# Refining a minibinder against a DUF2268 protein

A phenylalanine near the start of the target's chain offers its ring to a binder, with a lysine and an arginine close by. The target is a DUF2268 domain-containing protein from Megamonas hypermegale, possibly just one domain of it, and the binder is a 67-residue minibinder.

Target sequence: MKIFRLKLALNIELINLSIKYNTNLPKLVLGKKEGPYIGHYDYLNHVILLDPNKLHGQKEFFNALHHEFRHHWQWTHRHKDYMWWMDHYDELYKELYWFAPIEIDARLFASNKESYNGEVFDILPIEKVEQAYQQGFLMDACKSLADVLAQNY

Starting binder sequence: MEKEYELRLFRRLLRLIRRMRDRRNEEDLERIESIFREGLEEFAEDIGDDPDELLAEVVEAVEEEEE

Predicted starting complex, target first:
């Protein structure tokens, strides 16, 4: 598939997502990304970057787009939750990455879309995240969240 | 068959633009219209066709569906 056709299809999907989930339209960039991740959401500039060298076929591109769009949705509609993790990125995110609630939410959205109800932020809201952090059991809380959701998804 | 696939994408995008004119901030709408226009111009160049004729074809098809 020509890169032009792929970019057009992804932009159409992104526009549809922004309408459906009531967000401003983030920018899509297809370009090389340093590091281990196949995509990135830049919350300062509202850019979704997907690396065409790390993604193979339309399905992977759409799944990556949905994952990164979900972070834009989190920034828009669950702003306190999203920014808490960004503010603690260097300290916690590297160790907790797979179990961070914002990443669990994004993975479930990408793989389940409309059938996923977004309950991550209901089960472990920001107030409980902060409490668990202060009390020293945040990792356990995040893993428990992941276990509960794995039973349903 | 390549041409028909791209024409479907442009028709979908034009329908989105028309639905959004009353619902979107001007900056987002302008960006979406730019995606449409620049994409159409690139497609016309790729297939050696006139972008104005392709635009007319896309617009006509979408207007027929809106009855």

That phenylalanine, F4, lies on a target helix that continues through R5, L8, I12, I15 and I19 toward a loop bearing L25. The binder lays two helices against this surface. Every structure and outcome here is computed, with no measurement behind it. Each design is made from, and compared with, the best one so far, called the current lead.

Design 1. Q: The change is E to T at position 6, in the binder's first helix, where glutamate forms a salt bridge with target R5. Is the predicted binding tighter or looser than at the start? A: Tighter, and this becomes the current lead. Threonine only grazes target F4 and R5, but binder E2 now meets target R5 and binder L9 reaches target A9. A smaller side chain may let the helix settle better.

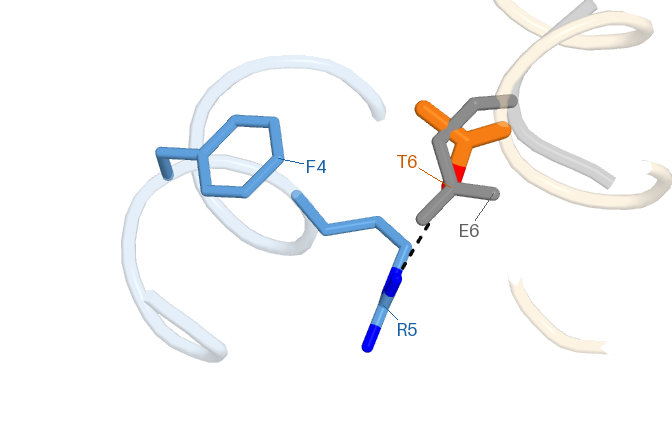
E to T at position 6, with the old side chain in gray, the new in orange, and target F4 and R5 in blue. Each close-up shows one of several predicted models, with close polar atoms joined by dashes; the text counts only contacts that most of the models share.

Design 2. Q: Binder F10 rests on target L8, while binder R12 skims target I12 and N16. In which direction do F to R at position 10 and R to A at position 12 push predicted binding? A: Steeply downward. The binder cannot be placed reliably, so its contacts are unknown. Putting a charge against leucine is a plausible cause, though the two changes are not separated.

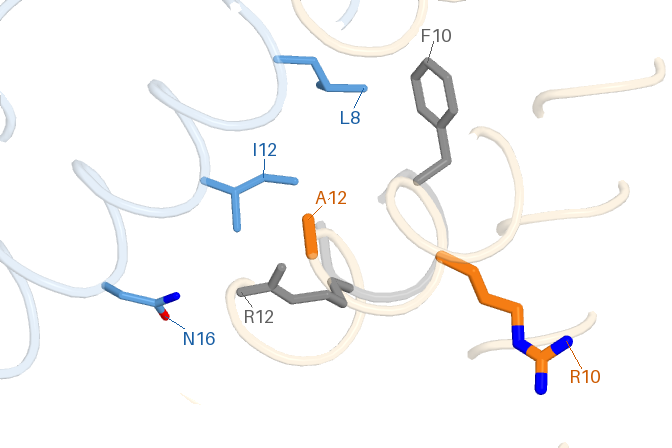
F to R at position 10 and R to A at position 12, laid onto the earlier pose beside target L8, I12 and N16.

Design 3. Q: In the second helix, binder D28 touches target L25 and hydrogen-bonds to its backbone. Suppose D to N at position 28 is introduced. What happens to binding? A: It is predicted to weaken. Asparagine keeps the touch but loses the hydrogen bond, although that loss need not be the cause.

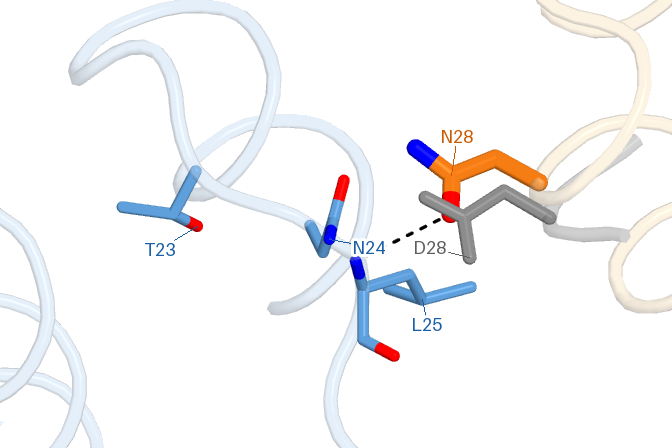
D to N at position 28, beside target T23, N24 and L25.

Design 4. Q: Binder R31 hydrogen-bonds to the target backbone at L25 and P26 and lies against L25 and K27; binder F43 meets target F4. With R to F at position 31 and F to I at position 43, is modelled binding tighter or looser? A: Far looser, and no dependable arrangement emerges. Losing arginine's hydrogen bonds, the ring at 43, or both could be responsible.

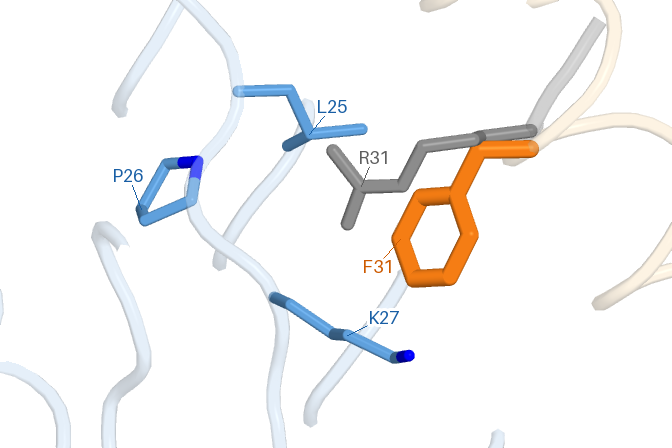
R to F at position 31, beside target L25, P26 and K27.

Design 5. Q: Which way does F to L at position 43, replacing the ring that meets target F4, move predicted binding? A: Downward. Leucine still touches F4, while target R5 gains a salt bridge with binder D46 and loses binder E2. An aromatic ring probably fits against F4 better than a smaller, branched side chain does.

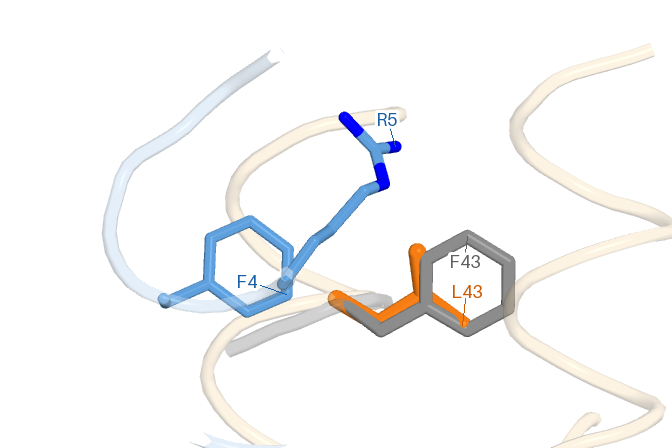
F to L at position 43, near target F4 and R5.

Design 6. Q: In the first helix, binder L9 nestles among target L8, A9 and I12. What would L to V at position 9 do? A: Binding is expected to weaken. Valine retains only I12, and a new salt bridge between binder D46 and target R5 does not compensate. Valine seems too short to span this hydrophobic patch.

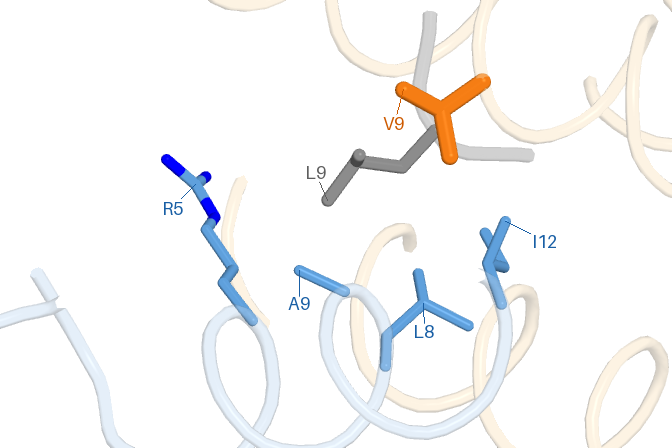
L to V at position 9, with target R5, L8, A9 and I12.

Design 7. Q: Binder D46, in the second helix, lies against target F4. Does D to E at position 46 give a tighter or a looser predicted binder? A: Tighter, and the change is carried forward. Glutamate touches target K2 and F4 and forms a salt bridge with R5, while binder R24 regains a hydrogen bond to the backbone of target S18. The extra methylene probably helps the acid reach these basic residues.

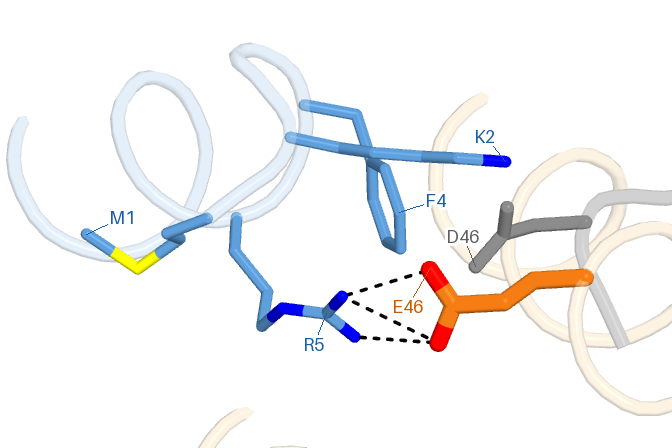
D to E at position 46, among target M1, K2, F4 and R5.

Design 8. Q: Binder Y5 leans on target R5, and binder D28 holds target L25 through packing and a backbone hydrogen bond. Where do Y to S at position 5 and D to M at position 28 push computed binding? A: Sharply downward. Serine still touches R5, but methionine only brushes the target around L25, and binder T6 loses its hold on R5, including a hydrogen bond. Either change could be responsible.

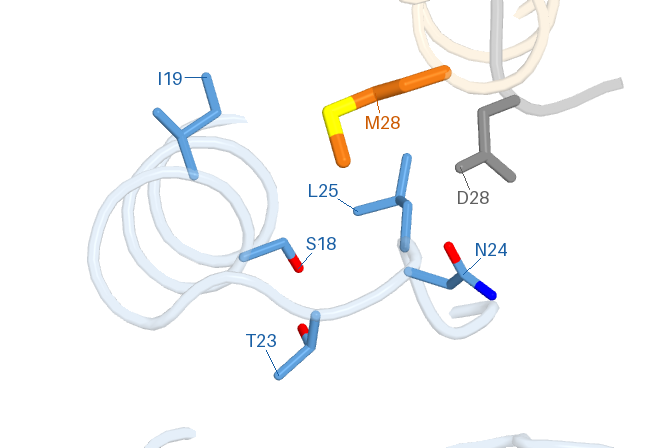
D to M at position 28, near target S18, I19, T23, N24 and L25.

Design 9. Q: Suppose F to K at position 10 replaces the ring resting on target L8. What becomes of binding? A: It is predicted to weaken greatly, with no trustworthy placement of the binder. This time the change stands alone, and it echoes design 2: the surface at L8 apparently needs a hydrophobic partner and tolerates a positive charge poorly.

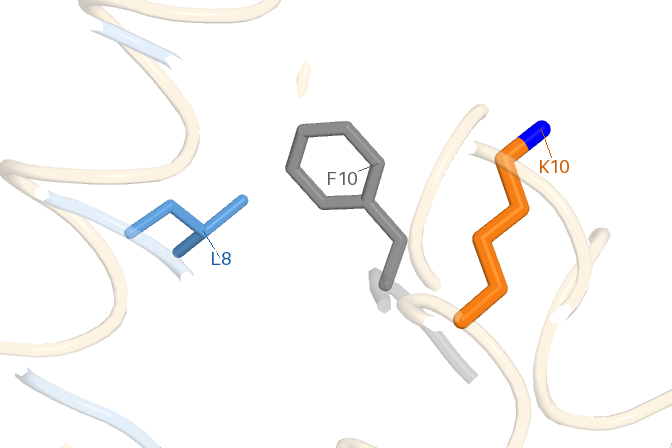
F to K at position 10, beside target L8.

Design 10. Q: Binder D28 still touches target L25 and bonds to its backbone. Is the design with D to Q at position 28 predicted to be tighter or looser? A: Looser. Glutamine keeps both interactions, so the local contacts do not explain it. The cost may lie nearby, where binder M20 leaves target I15 and binder R24 loses its bonds to the backbone of target S18 and T23.

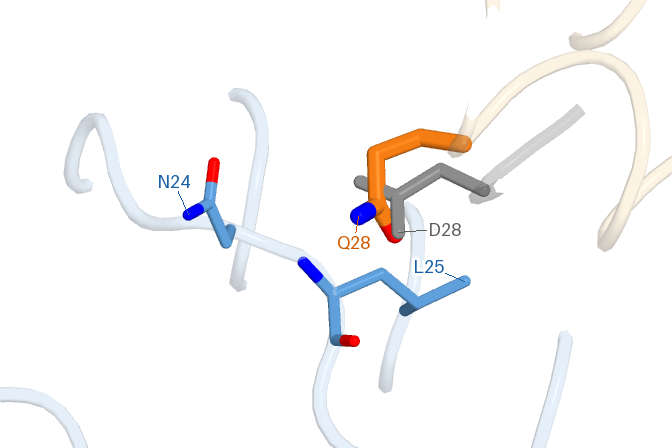
D to Q at position 28, beside target N24 and L25.

Design 11. Q: Binder T6 touches and hydrogen-bonds to target R5; binder E46 contacts target K2 and F4 and pairs with R5. In which direction do T to L at position 6 and E to D at position 46 send predicted binding? A: Far downward. Leucine touches R5 without the hydrogen bond, while aspartate forms salt bridges with both K2 and R5. Design 7 suggests that returning to aspartate costs something, and the bulkier leucine may add to that.

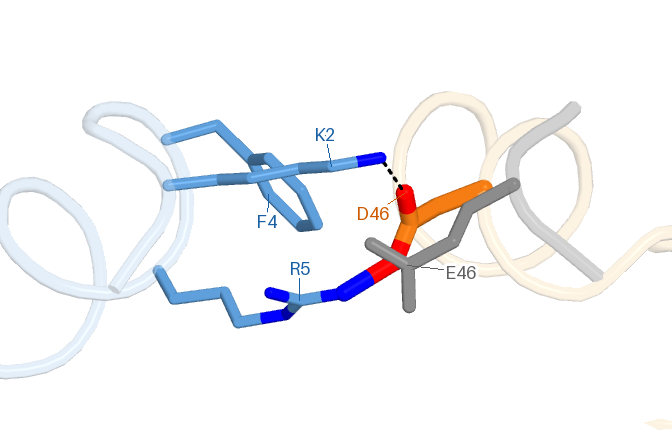
E to D at position 46, with target K2, F4 and R5.

Design 12. Q: Neither binder K3, in the first helix, nor binder A44, in the second, has a lasting target contact. What would K to V at position 3 and A to G at position 44 do? A: Binding is predicted to improve, and both enter the current lead. Neither new residue engages the target. Binder L9 gains target R5 and binder L16 gains target I12, while some other contacts fade. A subtle repositioning is possible, but the contacts give no clear explanation.

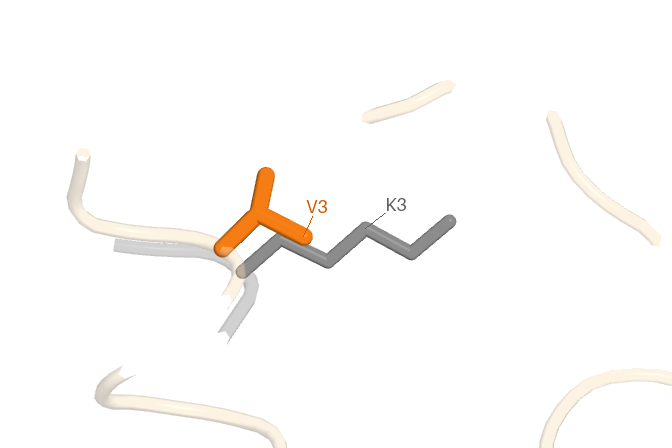
K to V at position 3, with no target residue near enough to draw.

Design 13. Q: Binder E42, in the second helix, lies against target F4. Is modelled binding tighter or looser after E to N at position 42? A: Looser. Asparagine still meets F4, but the contacts just gained by binder L9 and L16 disappear. Glutamate's length, or its charge near the target's basic residues, may suit this spot better.

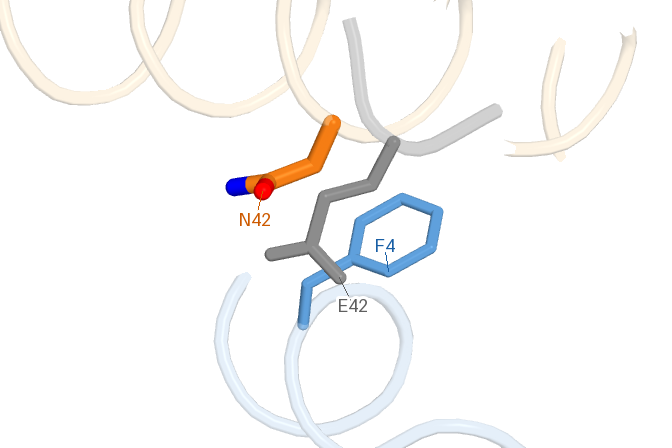
E to N at position 42, beside target F4.

Design 14. Q: Late in the first helix, binder M20 touches target I15. Which way does M to Q at position 20 push predicted binding? A: Nowhere much, so the current lead stays. Glutamine touches target I19 instead, and nearby hydrogen bonds are both gained and lost. A polar side chain of similar length seems acceptable here.

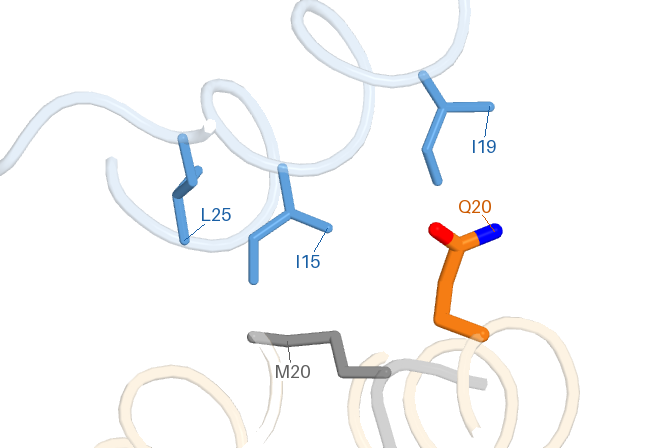
M to Q at position 20, near target I15, I19 and L25.

Design 15. Q: Suppose F to L at position 43 is tried again on the current lead, where the ring still meets target F4. What happens? A: Computed binding weakens. Leucine keeps the F4 contact, while contacts elsewhere shift both ways. The same result in two backgrounds strengthens the case for an aromatic ring.

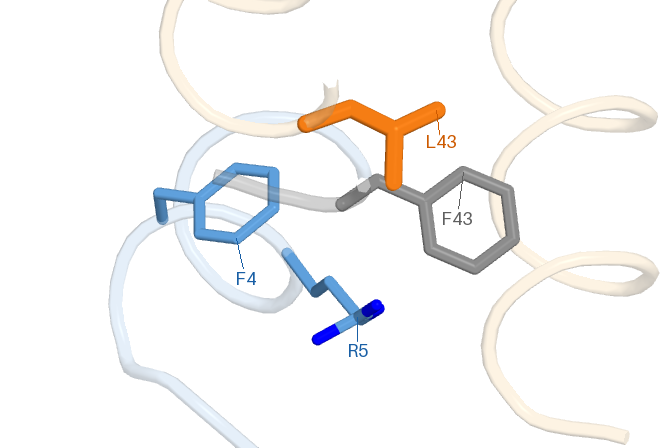
F to L at position 43, with target F4 and R5.

Design 16. Q: In the current lead, binder D28 simply rests against target L25. Does D to M at position 28 make predicted binding tighter or looser? A: Neither; it roughly matches, and aspartate stays. Methionine also rests on L25, perhaps offering a hydrophobic fit that the two amides lack. This points toward serine at position 5, or the combination, as the trouble in design 8, although the background differs.

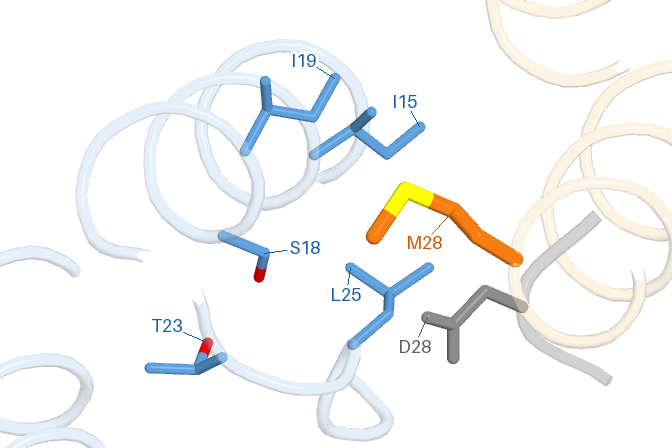
D to M at position 28, with the old binder laid onto the new pose near target I15, S18, I19, T23 and L25.

Design 17. Q: Binder R31 now lies along target K27. In which direction does R to Q at position 31 move modelled binding? A: It stays about level, and the change is not kept. Glutamine touches target L25 and hydrogen-bonds to the backbone of P26, which suggests that a neutral polar side chain can stand in for arginine.

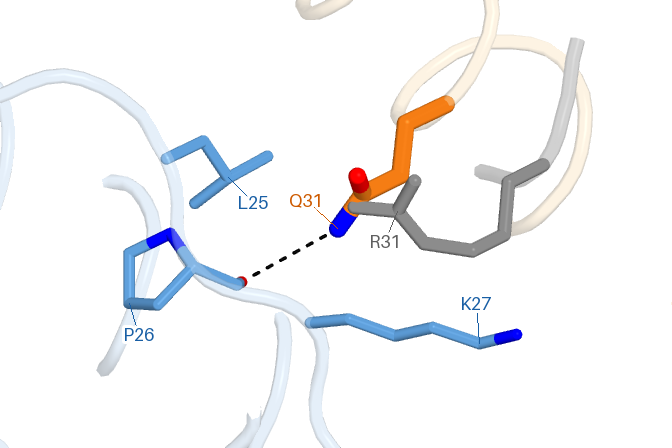
R to Q at position 31, beside target L25, P26 and K27.

Design 18. Q: Binder L16, in the first helix, sits against target I12 and I15. What would L to K at position 16 do to binding? A: Little change is predicted, and the current lead stands. Lysine keeps I15 and hydrogen-bonds to target N16, while I12 loses both this residue and binder L9. The new bond may offset the lost packing.

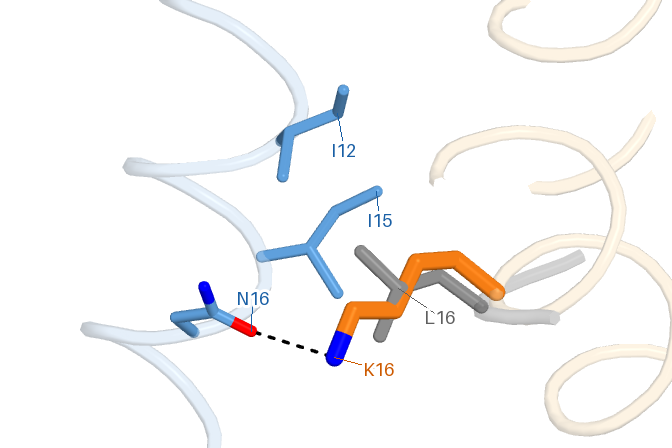
L to K at position 16, with target I12, I15 and N16.

Design 19. Q: Binder Y5 now only skims target M1, A9 and Q58. With Y to F at position 5, is expected binding tighter or looser? A: Looser. Phenylalanine just grazes target R5, binder L9 loses R5, and binder L16 loses target I12, despite gains elsewhere. The hydroxyl appears to matter, but such faint contacts do not show why.

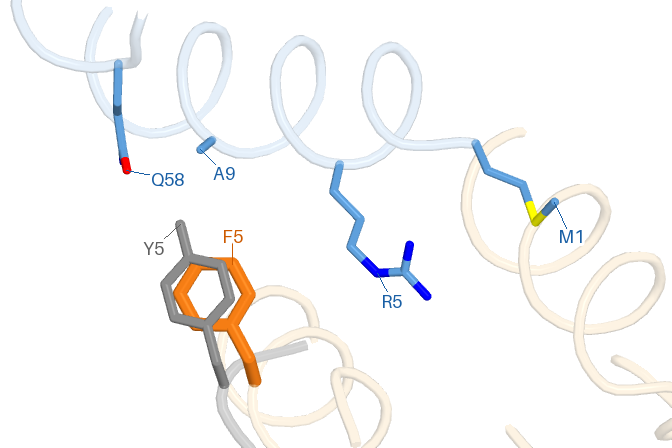
Y to F at position 5, near target M1, R5, A9 and Q58.

The best overall is design 12, predicted to bind far better than the start, with a confidently modelled interface. It carries K to V at position 3, E to T at position 6, A to G at position 44 and D to E at position 46.

Final binder sequence: MEVEYTLRLFRRLLRLIRRMRDRRNEEDLERIESIFREGLEEFGEEIGDDPDELLAEVVEAVEEEEE

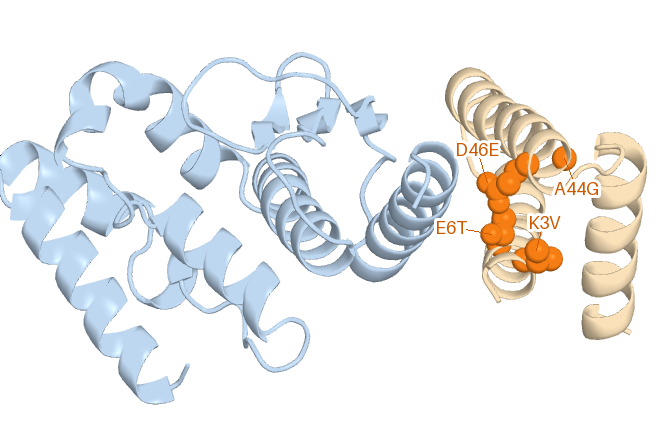
The final complex, with the target in pale blue, the binder in pale orange, and side chains that differ from the start as orange spheres.

The predictions favor a hydrophobic face along the target helix, with binder L9, F10, L13, L16 and I32 covering target L8, I12, I15 and L25. Around target K2, F4 and R5, they favor an aromatic ring at binder position 43, the long acidic side chain of glutamate at 42 and 46, and a small, polar threonine at 6. Tyrosine is preferred at 5, for unclear reasons, and valine at 3 and glycine at 44 are supported only as a pair.

Toward the target's loop there is more freedom: lysine at binder position 16, glutamine at 20 or 31, and methionine at 28 each leave predicted binding about level. The changes to avoid, on this computed evidence, are a positive charge at 10, a shorter side chain at 9 or 42, an amide at 28, and loss of the ring at 43.